# Mutating a nanobody against a Nocardia PIN domain protein

An arginine on one helix stood out in this site on a PIN domain-containing protein from Nocardia. Its long, charged side chain lay against both the framework and the CDR3 loop of the starting nanobody. All structures and outcomes described here came from computation, and none was measured in an experiment.

Target sequence: MILYLDASAIVTETTGRPPARALSAYMKRNLSARLATSVIGFVESVRGCADYGDYPGLMRDLDNRYAKIPVTDRICDLATYLPRRMKSADAIHLASAMQLERELLALVTYDDQMADVAHQLGLPVAMPGKE

Starting nanobody: QVQLQESGGGLVQPGGSLRLSCAASGSIVRFNTMGWYRQAPGKQRELVAAILRSGKAFYADSVKGRFTISRDNAKNTVYLQMNSLKPEDTAVYYCTAYLAFSGTEYWGQGTQVTVSS

The two are predicted to dock like this:
């Protein structure tokens, strides 16, 4: 089973901002699950965390903890078929998470629009501490 | 070592139907997404349909309601049922299969579909 975290979830965990306690508890309950994100999630997370402090070595830490799903032309093509109300990065995240299918325990995100579209697509979504 | 082989192309009159098949030979790999692209003369290759392991399918607007993609995971085979064919559907059709974590893509050699009187 796999937990797919988008950048909003990774930034929350990394910076400790609310609802980080609920997110940590959720991840501890699912320690057997492997972690994954998109290659763009690494870039977004590093850039997003910079708003909240200095996080030296974050890229290496993410590489050690997360399996990276490449952003290929196939992922981009599929992402263009997703609802256009989403930002391009969100569509790439959803297209990537959809590849995991029955191995996907949850898409973990705090972005309401991404969560909405994921629900419409039948993906399991978790927003620990934001219910 | 993994090879995709398309079949079922040919010449058909407008309004007719064709069923394309694509099987992975010598493969024990469980693909994530499988799909069909097409390329008409002088045009860029375009995604026609994609299908996830679960059977969830996505279609180009130009083929919605006319084409149906399906897959048989046990046979590593993907199908494209093409109904109500139009001259605009004339193209070489390529099957694809994708592995998400490696990003590895496999492509068939293509099968010609010609819709003409």
């Amino acid at each position: 089973m796999i937990l797919y975290l988008d950048a909003s979830a990774i930034v929350t965990e990394t910076t400790g901002r609310p609802p980080a306690r609920a997110l940590s508890a959720y991840m501890k309950r699912n320690l057997s699950a492997r972690l994954a994100t998109s290659v763009i999630g690494f870039v977004e997370s590093v850039r997003g965390c910079a708003d909240y402090g200095d996080y030296p070595g974050l890229m290496r830490d993410l590489d050690n903890r997360y399996a990276k799903i490449p952003v290929t032309d196939r992922i981009c093509d599929l992402a263009t078929y997703l609802p256009r109300r989403m930002k391009s990065a969100d569509a790439i995240h959803l297209a990537s998470a959809m590849q995991l299918e029955r191995e996907l325990l949850a898409l973990v995100t705090y972005d309401d629009q991404m969560a909405d579209v994921a629900h419409q697509l039948g993906l399991p979504v978790a927003m620990p501490g934001k219910e | 070592q993994v090879q995709l082989q398309e079949s079922g192309g040919g010449l058909v009159q407008p309004g007719g139907s064709l069923r394309l098949s694509c099987a992975a030979s010598g493969s024990i790999v469980r693909f994530n997404t499988m799909g069909w692209y097409r390329q008409a003369p002088g045009k860029q290759r375009e995604l026609v349909a994609a299908i996830l392991r679960s059977g969830k399918a996505f279609y180009a607007d130009s083929v919605k309601g006319r084409f149906t993609i399906s897959r048989d995971n046990a046979k590593n085979t993907v199908y494209l049922q093409m109904n109500s064919l139009k001259p605009e559907d004339t193209a070489v059709y390529y099957c694809t299969a994708y592995l998400a974590f490696s990003g590895t893509e496999y492509w068939g050699q293509g099968t010609q579909v010609t819709v003409s009187s």

Numbering ran sequentially along each chain, not by an antibody scheme. The arginine, target R74, touched binder Y37, Y98, E105 and W107. CDR1 hydrogen-bonded to target Q99, and CDR2 to target E101. Each mutant was built on the baseline, the best design up to that point, and compared with it.

## F101I/E105Q

This mutant was a far poorer predicted binder than the starting design. In CDR3, F101 had covered a hydrophobic patch of target I2, A36, A67, I69 and L100, while E105 had formed a salt bridge with target R74. Isoleucine is smaller and glutamine is uncharged, so either change could have mattered. No reliable pose emerged to distinguish them.

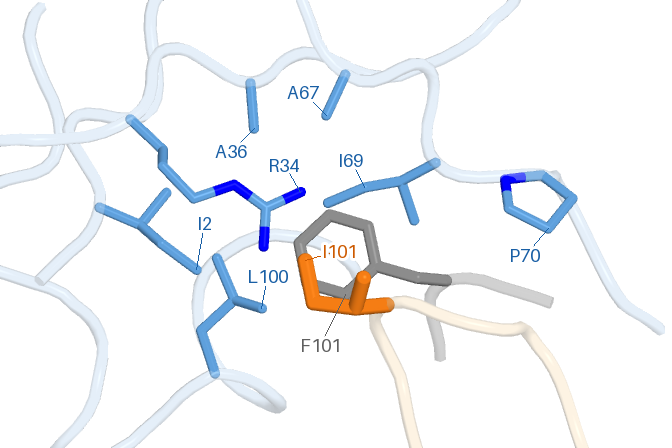
Binder F101I beside target I2, A36, A67, I69 and L100, with the old side chain gray, the new one orange and target residues blue. The close-ups each come from a single predicted structure, whose polar contacts are dashed; the description keeps to bonds found in a majority of the models.

## Y98S/S102R

Y98S/S102R gave a poorer predicted binder. Y98 in CDR3 had hydrogen-bonded to target T72 and packed against T72, R74, I75 and Q99, whereas serine offered only a hydrogen bond to R74. Binder T33, Y37 and W107 also lost contacts, though L52 and E105 gained some. Position 102, also in CDR3, merely grazed target P70 with either side chain, making the missing ring the likelier cause.

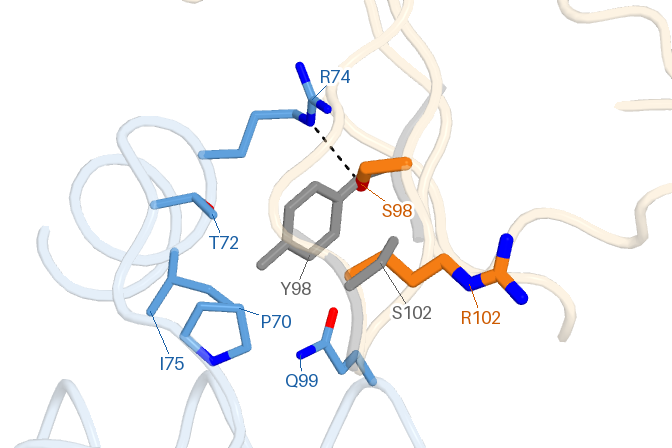
Binder Y98S/S102R with target P70, T72, R74, I75 and Q99.

## S102T

On its own, S102T left predicted binding about the same. Threonine added a methyl group but, like serine, hardly reached target P70. The starting design remained the baseline.

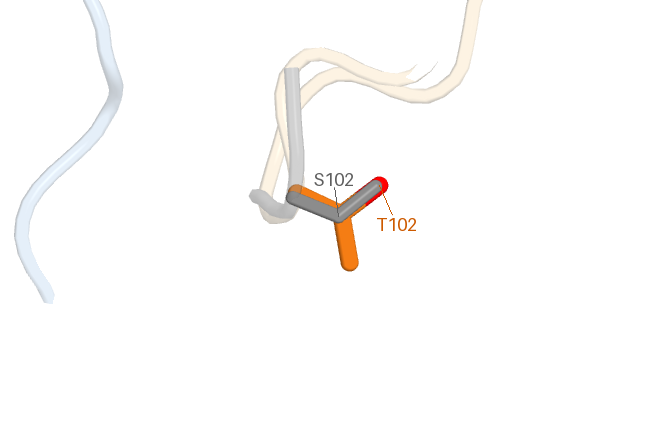
Binder S102T, with no target residue close enough to be drawn.

## N32G/E105Q

A much poorer predicted binder resulted from N32G/E105Q, and it could not be placed with confidence. Glycine removed the CDR1 side chain that had hydrogen-bonded to the backbone of target Q99, and glutamine again removed the charge facing target R74. Both mutants carrying E105Q fared badly, suggesting that the salt bridge mattered, although neither isolated it.

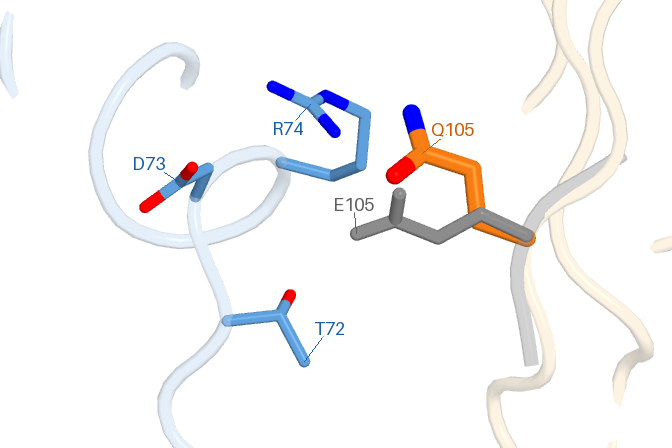
Binder E105Q, laid onto the earlier design's pose, near target T72, D73 and R74.

## F58Y/Y98H

This pair also made a far poorer predicted binder, with no dependable pose. F58 in CDR2 had rested on target L78, Y81 and M98, a largely nonpolar surface where an added hydroxyl might lack a partner. Histidine at binder position 98 may have been too short to reproduce tyrosine's packing and its bond to target T72.

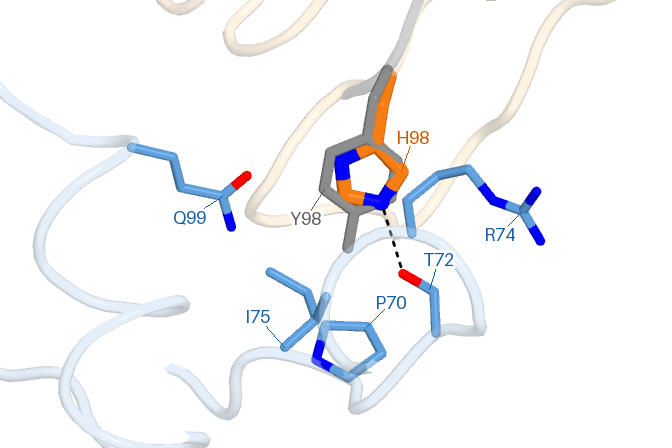
Binder Y98H among target P70, T72, R74, I75 and Q99.

## S54Y/F101M

S54Y/F101M was a better predicted binder and became the baseline. In CDR2, Y54 kept the backbone hydrogen bond to target E101 and exchanged serine's side-chain bond for packing against target E101 and R102. An aromatic ring can lie well along such long, charged side chains. Binder M101 retained only target I69 from the hydrophobic patch. The new ring may have outweighed that loss, but neither mutation was tested alone.

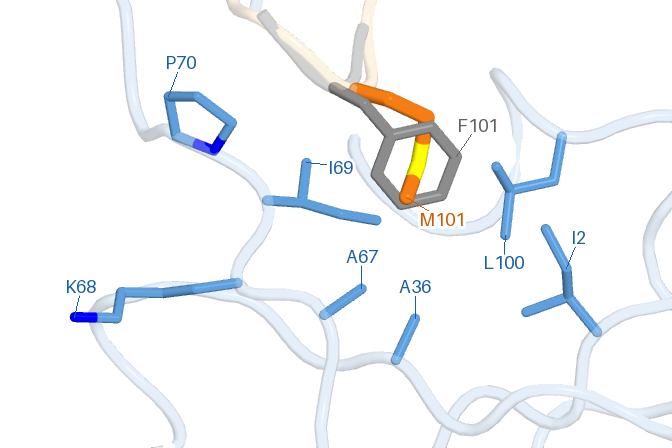
Binder F101M with target I2, A36, A67, I69 and L100.

## S102Y

Tyrosine at binder position 102 produced a much poorer predicted binder. Like serine, it only brushed target P70, so the contacts did not explain the drop.

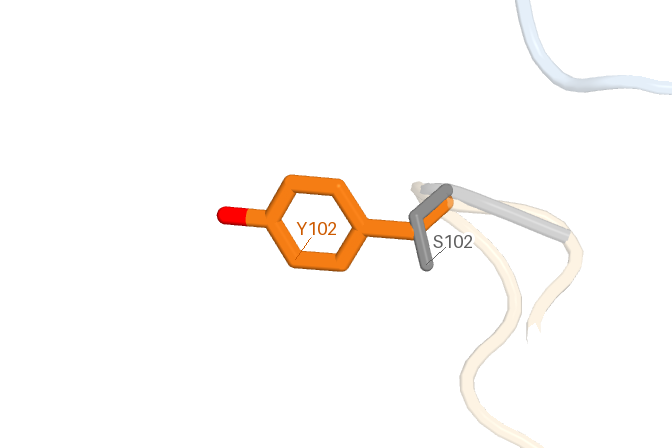
Binder S102Y, with no target residue near enough to appear.

## Y54W

With Y54W, the nanobody was a far poorer predicted binder. Tryptophan kept the same backbone bond and packing partners, target E101 and R102, and binder M101 even gained contact with target L100. Nothing in these contacts accounted for the result, though the larger ring may have fitted less comfortably.

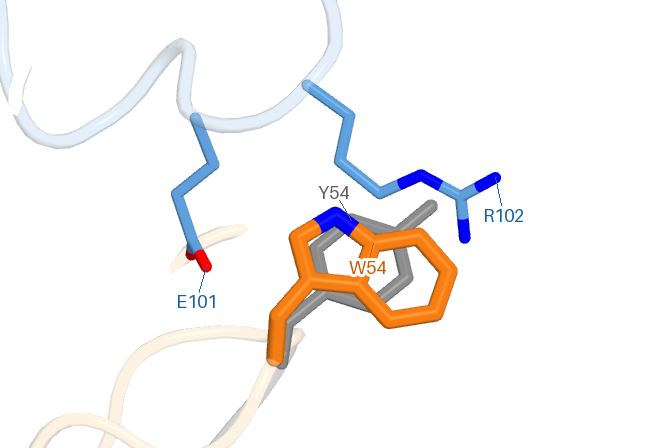
Binder Y54W beside target E101 and R102.

## L52V/S102G

This mutant was a much poorer predicted binder and had no trustworthy pose. L52 in CDR2 had packed against target M98 and E101, which the shorter valine might not reach. Glycine at 102 had little contact to lose but could have loosened CDR3.

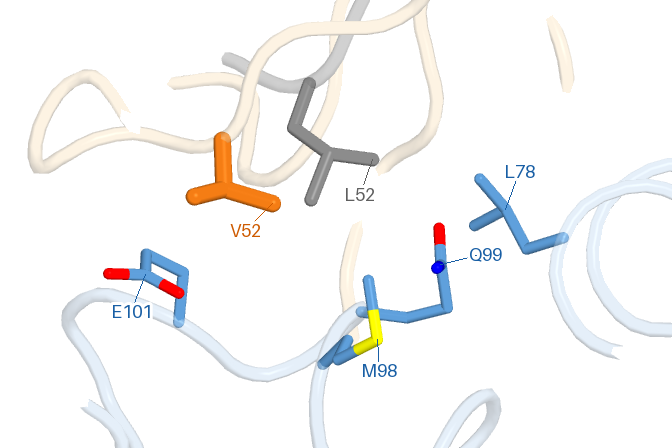
Binder L52V near target L78, M98, Q99 and E101.

## T33S/S102T

A better predicted binder came from T33S/S102T, and both mutations entered the baseline. In CDR1, T33 had hydrogen-bonded to target Q99, whereas the smaller S33 bonded to target R74. That arginine lost binder Y37 and W107 but gained a hydrogen bond from binder T96. In the framework, R45 formed a salt bridge with target D73, and L47 reached target L78.

T102 still scarcely met target P70. Since S102T alone had made little difference on the starting design, T33S probably drove the gain.

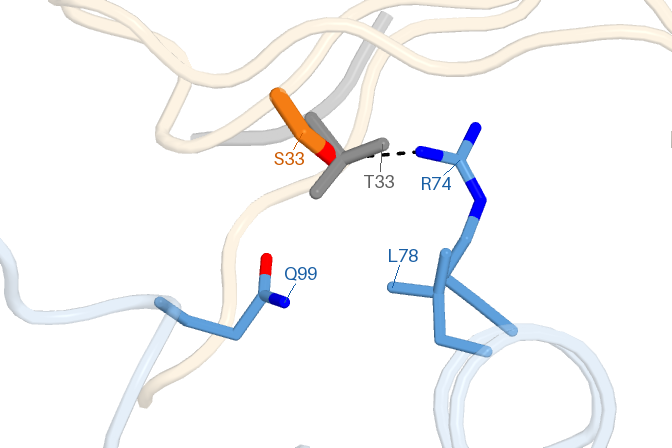
Binder T33S with target R74, L78 and Q99.

## A100V

A100V made a better predicted binder and was carried forward. Both side chains at this CDR3 position packed against target Q99, but valine's extra methyl groups plausibly filled the space more fully. Binder S33 also gained a hydrogen bond to Q99, linking it to both that residue and target R74.

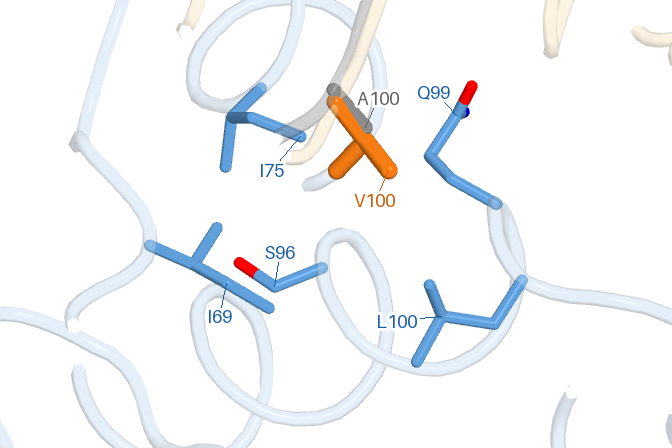
Binder A100V among target I69, I75, S96, Q99 and L100.

## Y59F

Y59F was neither a clearly better nor a clearly poorer predicted binder. This CDR2 residue only skimmed target Y81 with or without its hydroxyl, and the baseline kept tyrosine.

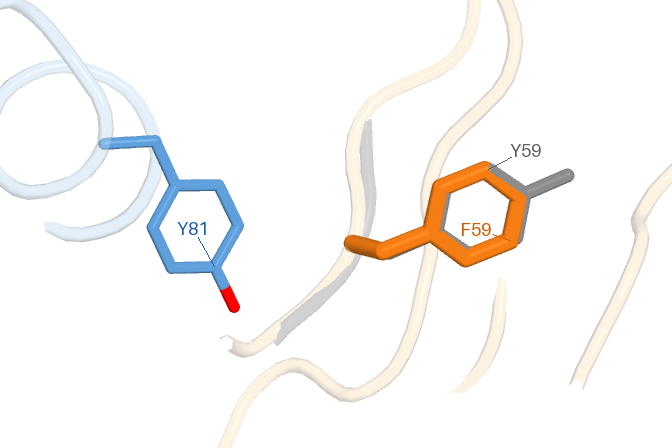
Binder Y59F near target Y81.

## S33D/L52Y

Together, these mutations gave a poorer predicted binder. D33 turned the hydrogen bond with target R74 into a salt bridge and kept the bond to target Q99. Y52 added target L78 and Q99 to leucine's partners, and binder K56 reached target M98. The richer contacts did not explain the decline. Crowding by the ring, or the cost of stripping water from aspartate, may have offset them.

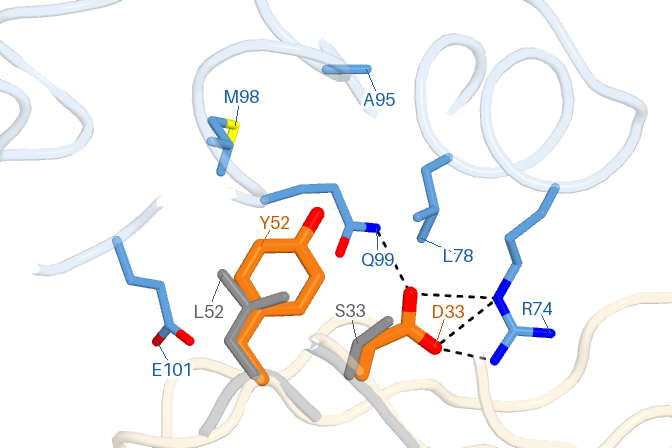
Binder S33D/L52Y with target R74, L78, M98, Q99 and E101.

## M34D/L52N

M34D/L52N was a far poorer predicted binder, and its pose was uncertain. M34 in CDR1 had hardly touched target R74. This position usually points into a nanobody's core, where a charge could disturb the fold. Asparagine at 52 also put a polar group where leucine had packed against target M98 and E101.

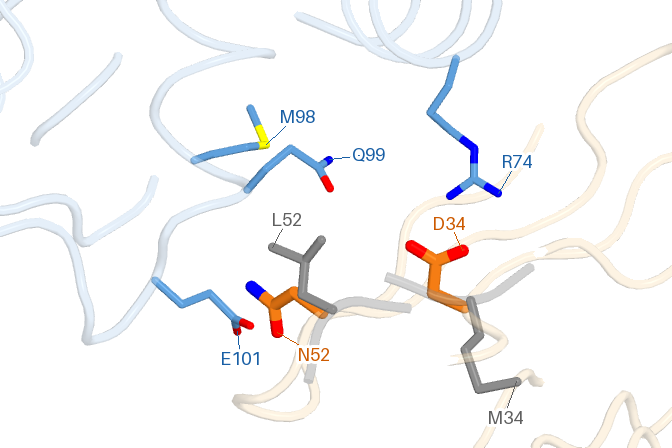
Binder M34D/L52N, laid onto the earlier design's pose, near target R74, M98, Q99 and E101.

## G35D/Y98L

The outcome here was a much poorer predicted binder. In CDR1, D35 formed a salt bridge with target R74, which glycine had only grazed. Binder L98 kept R74 but lost tyrosine's bond to target T72 and its packing on target I75 and Q99. Elsewhere, binder M101 gained target I2, while L52 lost target M98. The missing tyrosine was a plausible cause, as was a charge squeezed into glycine's space.

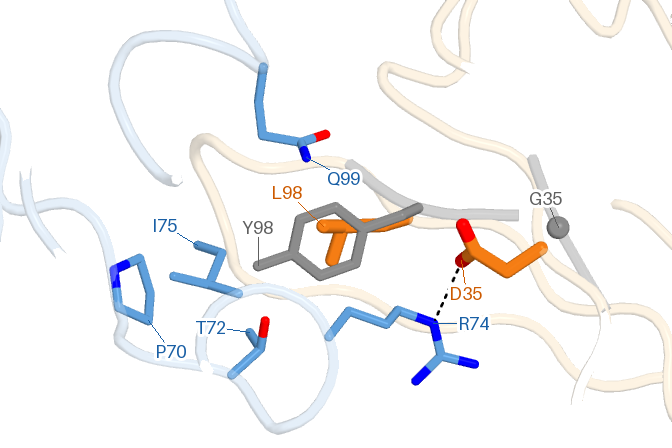
Binder G35D/Y98L with target P70, T72, R74, I75 and Q99.

## The resulting design

The best design carried T33S/S54Y/A100V/F101M/S102T. It was a far better predicted binder than the starting nanobody, with a confidently modelled interface.

Final nanobody: QVQLQESGGGLVQPGGSLRLSCAASGSIVRFNSMGWYRQAPGKQRELVAAILRYGKAFYADSVKGRFTISRDNAKNTVYLQMNSLKPEDTAVYYCTAYLVMTGTEYWGQGTQVTVSS

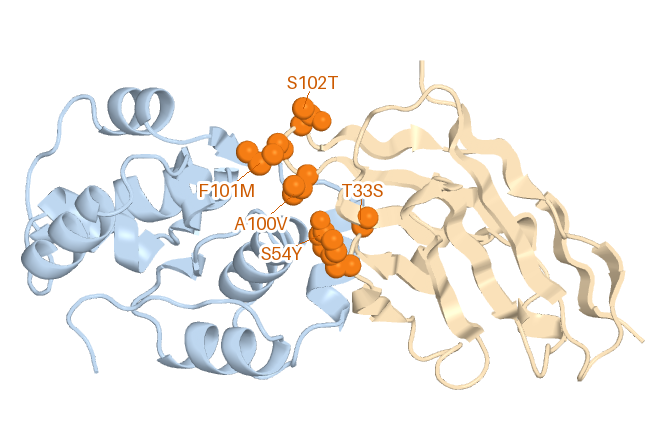
The final complex, with the target pale blue, the binder pale orange and side chains that differ from the start as orange spheres.

## What this target wants from a binder

The predictions favor a polar network around target R74 and Q99, built from binder N32, S33, T96 and an acidic E105. Beside it, they favor valine over alanine at 100 and a tyrosine at 98 that reaches target T72 and I75. Every mutant replacing Y98, L52 or E105 fared worse, though each carried a second mutation.

Nonpolar side chains complete the modelled interface: binder L47 and F58 against target L78 and Y81, L52 against target M98, and M101 against target I69. Binder Y37 hydrogen-bonds to target D77, while target E101 takes backbone bonds from CDR2 and, with R102, packs against binder Y54.

The predictions argue against tryptophan at binder position 54 and tyrosine at 102, where serine or threonine suffices. They also give no support to adding aspartate at 33, 34 or 35, even where it forms a salt bridge with target R74.